The starting design was a 75-residue minibinder that laid three helices against its target, a response regulator from a Chloroflexota bacterium.

Target sequence: MATIVFCEDQGVVRELIWVAMKPTPHLIKVAADGQEGLELIVRMRPQLIVTDVVMPRMGGFKLAAAVRHAASLRHIPIVFMTASLQPDEIGQFAAHGAIAHIAKPFSPNELRETISDVLTGTRQHMDARFATVR

Starting binder: MDLDSFSRKQRIDLLAFANLKILFPGNEEKNEGRVRRTLNSMSDEELRAYVHAAVRVLAPESEEFREQLEKTGNQ

In silico complex, binder last:
Amino acid sequence: MATIVFCEDQGVVRELIWVAMKPTPHLIKVAADGQEGLELIVRMRPQLIVTDVVMPRMGGFKLAAAVRHAASLRHIPIVFMTASLQPDEIGQFAAHGAIAHIAKPFSPNELRETISDVLTGTRQHMDARFATVR
Amino acid sequence: MDLDSFSRKQRIDLLAFANLKILFPGNEEKNEGRVRRTLNSMSDEELRAYVHAAVRVLAPESEEFREQLEKTGNQ
Repeated sequence: MATIVFCEDQGVVRELIWVAMKPTPHLIKVAADGQEGLELIVRMRPQLIVTDVVMPRMGGFKLAAAVRHAASLRHIPIVFMTASLQPDEIGQFAAHGAIAHIAKPFSPNELRETISDVLTGTRQHMDARFATVR
Repeated sequence: MDLDSFSRKQRIDLLAFANLKILFPGNEEKNEGRVRRTLNSMSDEELRAYVHAAVRVLAPESEEFREQLEKTGNQ
């Protein structure tokens, strides 16, 4: 069981997250923007952050920067969700401190597998199917 | 409108419409294949839950979604 903070401004996508995570033992908190997300992260100290890149007020890159700047939070793994599959945009995720990314729309199984891989440390091999085409 | 009576096809059609409009506005046709592939990978139980959730979120906020919901339910 882990605490996971999701940040996603689209209500339909937030509902897919709930559908996907319902059968898991994890404690899920879902924020509608990066500012709400950061407040939850500070309070809850999650084991994983999963955030959309594009959000109003505070986007995922700005959220990641804030997390990495704080000594007590900078160890927390970050996964980006993105509708974009442009290689140059995907290549920026590691520079912003992300360990993986998930393409939107995602299936519940894809989300659960990525989360499981990150939480168990398996994602450190960086599977090309989620990071870059090889 | 009885969402529990929707066929798998009706559920996928409705969710594809919603996901395409939200994630790929102005690029719906280009992205239809990948959106439908993702939805088709979901179980009937997951699709049923997602349809209920999507209607709860979108029907109060989107006339376009309500129109699509009515059209889909009449298939």

The binder's first two helices gathered around the target's loop from Lys104 to Ser107, while its third followed the target helix carrying Val12, Glu15, Leu16 and Val19. All structures and outcomes here were computed, and no binding was measured. Each candidate was built on the current lead, initially this design, and compared with it.

## Candidate 1: L23E + Y50E

The binder's Leu23 lay against the target's Lys104 and Pro105, and its Tyr50 against Val12 and Leu16. With glutamate at both positions, binding became far less likely, by the model. No reliable pose emerged, perhaps because charges were costly to bury against these largely nonpolar surfaces.

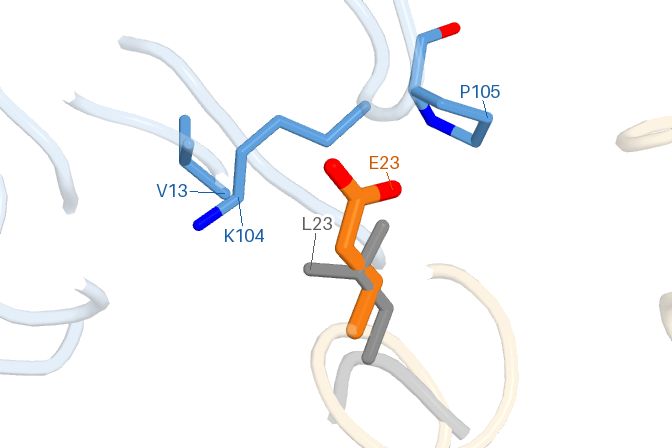
L23E overlaid on the earlier pose near target Val13, Lys104 and Pro105, with the old side chain gray, the new orange and target residues blue. Only one of the repeated predictions is pictured each time, with dashes for its possible hydrogen bonds; the text goes by what most predictions agree on, which may be fewer bonds.

## Candidate 2: L23V + S41I

Leu23 was shortened, and Ser41, which grazed the target's Ser107, became isoleucine. The pair underperformed badly in silico. Ile41 met Ser107, but Val23 no longer reached Pro105, and the binder's Thr38 lost its hydrogen bond to that proline's backbone. Valine may have been too short here.

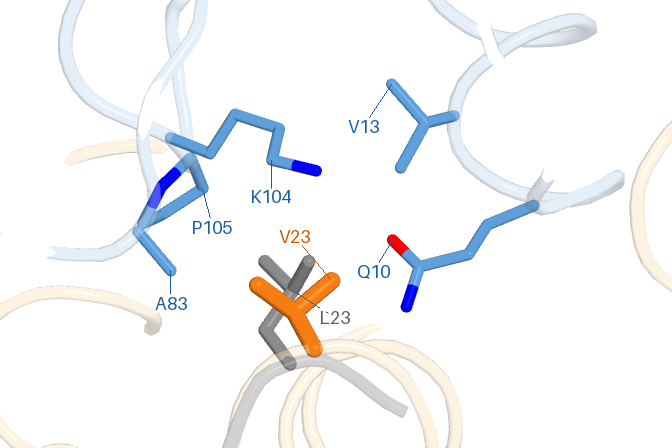
L23V beside target Ala83, Lys104 and Pro105.

## Candidate 3: N19F + Y50W

The binder's Asn19 only brushed the target's Pro105, while Tyr50 covered Val12 and Leu16. This candidate outperformed the starting design in silico and became the current lead. Phe19 touched Leu16 and Pro105. Trp50 gave up Val12 but spanned Leu16, Val19, Phe106, Ser107 and Pro108, and hydrogen-bonded to Leu16's backbone. Both rings linked the target's helix and loop, so either or both may have helped.

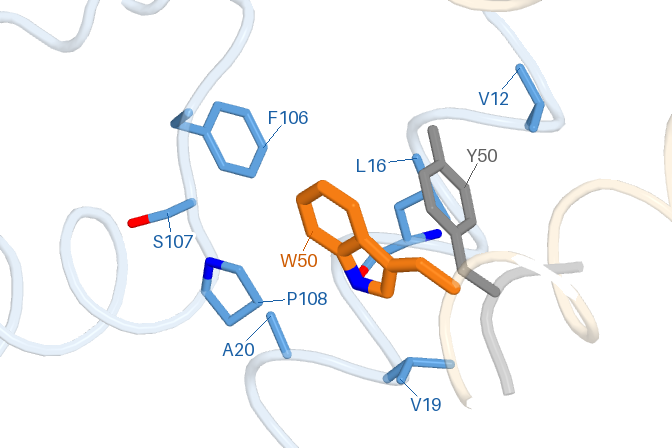
Y50W among target Leu16, Val19, Phe106 and Pro108.

## Candidate 4: A53Q + R56K

Ala53 sat at the fringe of the target's Glu15, Leu16 and Val19, and Arg56 formed a salt bridge with Glu15. The model judged the edited binder much less likely to bind. Gln53 reached Val19 and Lys56 kept the bridge, but Lys56 made less contact with Glu15 and Trp50 lost its hydrogen bond. Glutamine may have crowded the tryptophan one turn away.

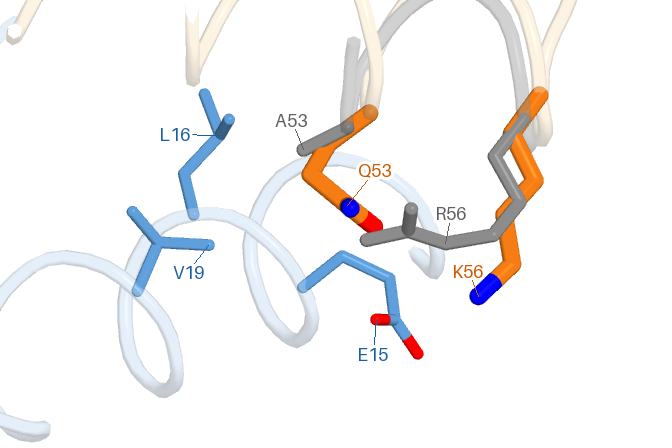
A53Q + R56K facing target Glu15, Leu16 and Val19.

## Candidate 5: R34A + E46R

Arg34 hydrogen-bonded to the target's backbone at Ala83 and Lys104 and touched Leu85. Glu46 rested on Pro108 and paired with the target's Arg112. Replacing both made binding far less likely, by the model, and left the pose uncertain. Alanine cannot make those side-chain hydrogen bonds, and Arg46 would probably repel Arg112.

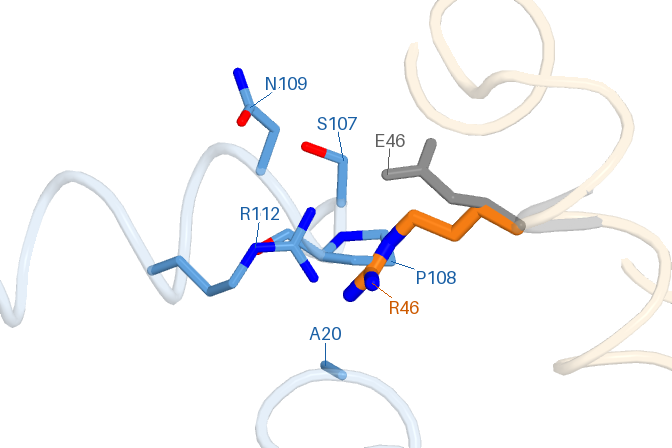
E46R overlaid on the earlier pose near target Pro108 and Arg112.

## Candidate 6: V35T + T38V + M42I

Val35 touched the target's Pro105, Thr38 lay along Pro105 to Ser107 with a hydrogen bond to Pro105's backbone, and Met42 met Ser107 and Pro108. The trio outperformed the current lead in silico and replaced it, keeping Phe19 and Trp50. All three positions retained their neighbors, although Thr38's hydrogen bond disappeared, as did Arg34's to Lys104. Nonpolar, branched Val38 and Ile42 may have fitted more snugly, but the contacts did not explain the gain.

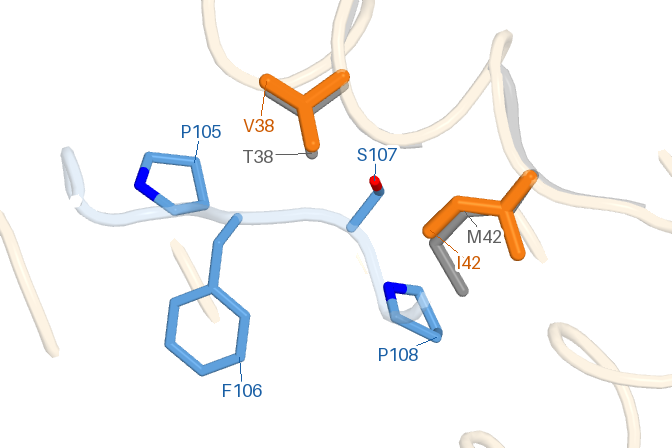
T38V + M42I along target Pro105 to Pro108.

## Candidate 7: E46G + A53S + L58W

These edits replaced Arg112's partner Glu46, the lightly engaged Ala53, and Leu58, which leaned on the target's Val12. In silico, the candidate underperformed by a wide margin, and the model could not place it reliably. Glycine removes the salt bridge and tends to loosen helices, while tryptophan may have been too bulky.

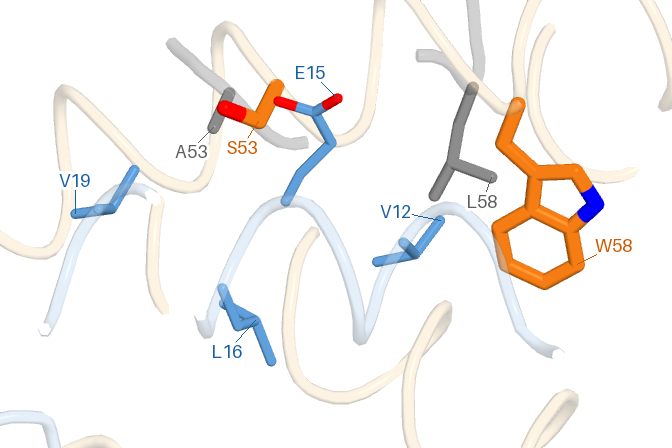
A53S + L58W near target Val12, Glu15, Leu16 and Val19.

## Candidate 8: E46Y + L58Y

Tyrosines replaced Glu46, beside the target's Pro108 and Arg112, and Leu58, beside Val12. The result was much less likely to bind, by the model. Tyr46 touched Val19, Pro108 and Arg112, even hydrogen-bonding to the arginine, and Tyr58 kept Val12. The added contacts may not have compensated for the lost charge pair.

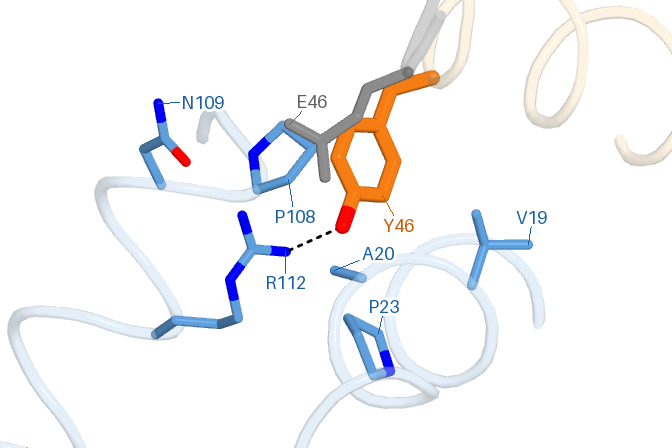
E46Y near target Val19, Pro108 and Arg112.

## Candidate 9: L23S + A53V

Leu23 covered the target's Lys104 and Pro105, whereas Ala53 hardly reached the target helix. This pair underperformed the current lead in silico. Val53 gained contact with Glu15 and Leu16, but Ser23 only skimmed Ala83 and Lys104. As with valine, a shorter residue at 23 left Pro105, a plausible cost.

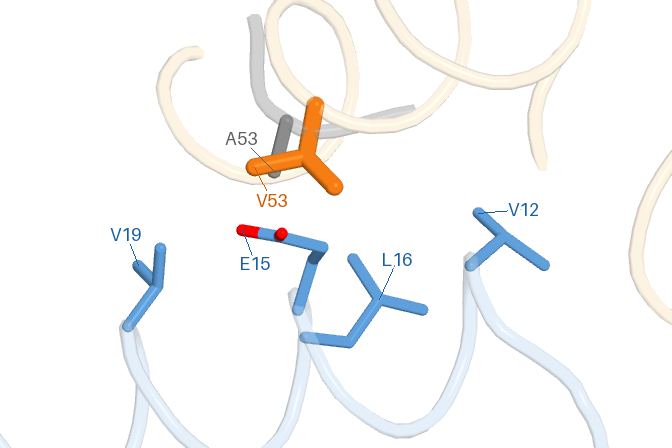
A53V facing target Glu15 and Leu16.

## Candidate 10: I22P + L58Y

Ile22 touched the target's Gln10 and Val12, sharing the latter with Leu58. By the model, these edits left the binder far less likely to bind. Tyr58 stayed on Val12, but Pro22 held only Gln10. Proline lacks a backbone amide hydrogen and may have disturbed the first helix, though Tyr58 could also have contributed.

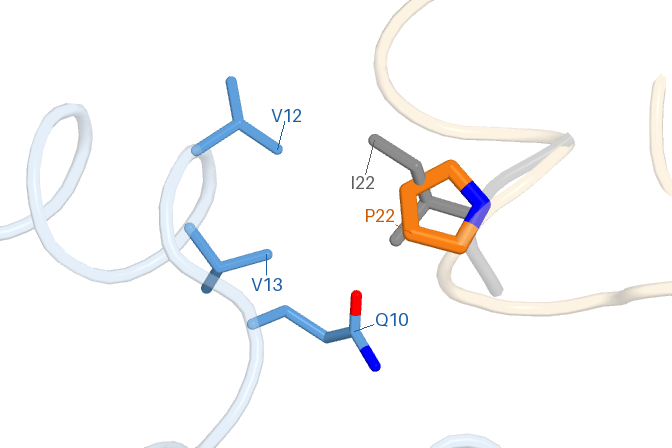
I22P beside target Gln10, Val12 and Val13.

## Candidate 11: F24Y + L58I

Phe24 nestled against the target's Ala83 and Pro105, and Leu58 against Val12. These chemically modest edits underperformed heavily in silico. Ile58 kept Val12. Tyr24 hydrogen-bonded to the backbone of Ala83 and Lys104 but left Pro105, while Arg34 switched its bond from Ala83 to Lys104. The new hydroxyl may have competed with the arginine.

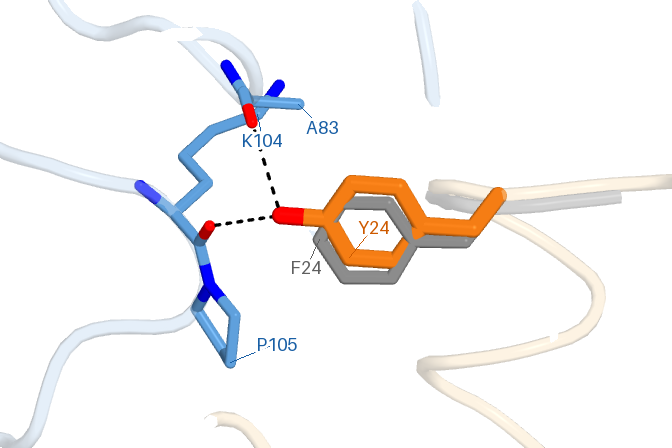
F24Y near target Ala83, Lys104 and Pro105.

## Candidate 12: A49K + L58V

Ala49 was just within reach of the target's Val19, and Leu58 sat on Val12. The model rated this candidate less likely to bind. Lys49 lay against Val19 and Val58 still met Val12, so the contacts offered no clear explanation.

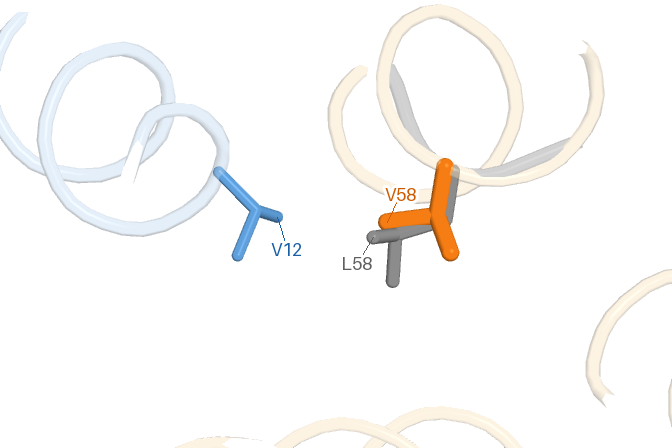
L58V beside target Val12.

## Candidate 13: T35L + E46Y + V57W

Thr35 touched the target's Pro105, Glu46 paired with Arg112, and Val57 met Val12 and Glu15. With all three enlarged, the design fell far behind the current lead in silico. Leu35 kept Pro105, and Trp57 added Gly11 and a hydrogen bond to Glu15. However, Tyr46 traded the salt bridge for a hydrogen bond, Ile22 left Val12, and Arg34 and Trp50 lost their bonds to the target's backbone. The extra bulk may have shifted the binder.

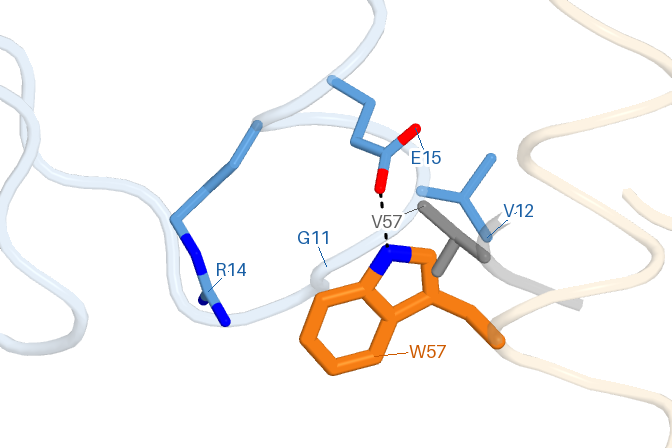
V57W near target Gly11, Val12 and Glu15.

## Candidate 14: R34Y + T35S + E46Q

Arg34 held the target's Ala83 and Leu85, Thr35 touched Pro105, and Glu46 bridged to Arg112. Binding was much less likely after these edits, by the model. Tyr34 turned to Pro105 and hydrogen-bonded to its backbone, Ser35 nearly lost contact, and Ile22 left Gln10 and Val12. Gln46 kept Pro108 without the salt bridge, again suggesting that the charge mattered.

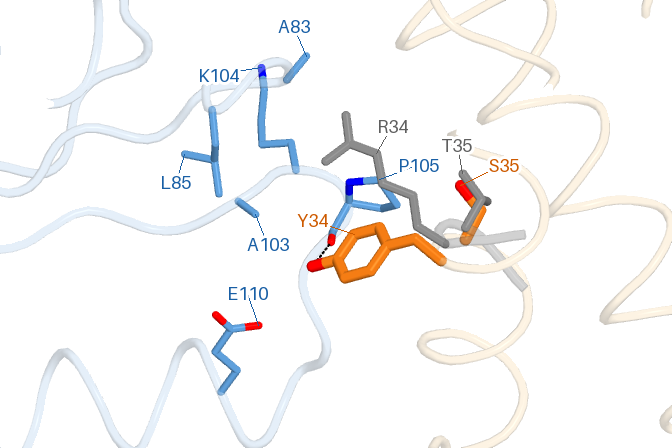
R34Y + T35S near target Ala83, Leu85 and Pro105.

## Candidate 15: S41Q + I42Q + W50M

Ser41 skirted the target's Ser107, Ile42 met Ser107 and Pro108, and Trp50 spanned helix and loop. This combination strongly underperformed in silico. Gln41 remained peripheral and Gln42 kept its neighbors, but Met50 touched only Leu16 and Val19. Losing the ring's hydrogen bond and its reach to the loop probably contributed.

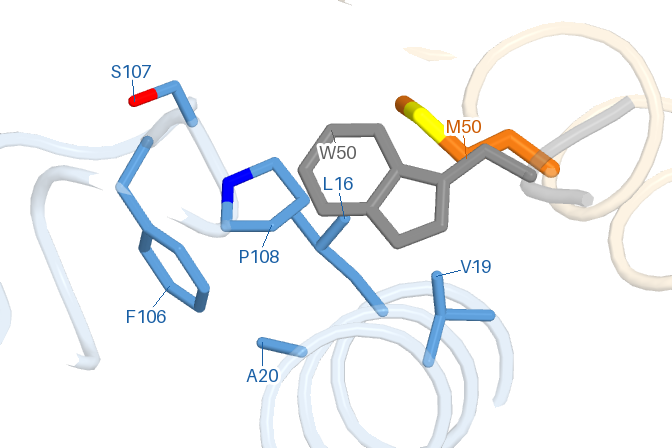
W50M with target Leu16, Val19, Phe106 and Pro108.

## Candidate 16: F19L + I42F

The binder's Phe19 linked the target's Leu16 and Pro105, and Ile42 lay on Ser107 and Pro108. The model found this candidate far less likely to bind. Leu19 retained only a faint touch on Pro105. Phe42 kept its neighbors, but Trp50 lost Val19, Ser107 and its hydrogen bond, perhaps crowded by Phe42 or less supported by Leu19.

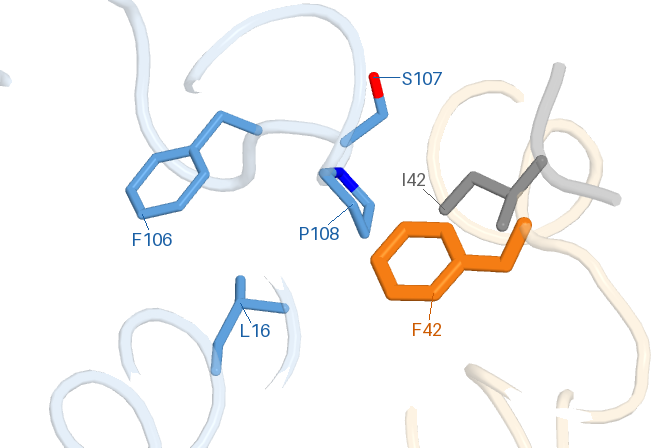
I42F near target Phe106, Ser107 and Pro108.

## What the predictions favor

Candidate 6 was the best overall, carrying N19F + V35T + T38V + M42I + Y50W. It had a confidently modelled interface and far outperformed the starting design in silico.

Final binder: MDLDSFSRKQRIDLLAFAFLKILFPGNEEKNEGRTRRVLNSISDEELRAWVHAAVRVLAPESEEFREQLEKTGNQ

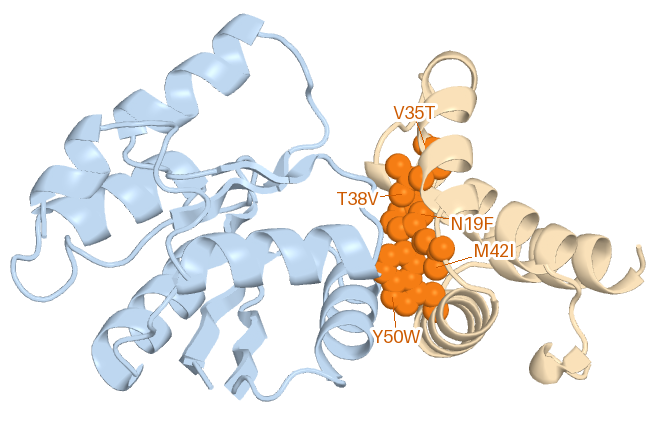
The final complex, with the target pale blue, the binder pale orange and changed side chains as orange spheres.

Because edits always came in groups, preferences at single positions remain inferences. The predictions favor large aromatics at binder positions 19 and 50, joining the target's Leu16 to its Pro105 to Pro108 stretch. They favor Leu23 and Phe24 against Pro105, compact branched side chains at 35, 38 and 42, and aliphatic Ile22, Val57 and Leu58 around the target's Val12. Around this largely nonpolar center, the binder's Glu46 pairs with Arg112, Arg56 pairs with Glu15, and Arg34 bonds to Ala83's backbone.

The predictions argue against charges in the center, shortening 19 or 23, replacing Trp50 or Leu58, removing the negative charge at 46, and adding bulk at 42, 53 or 57. New contacts were seldom enough when established ones were lost elsewhere.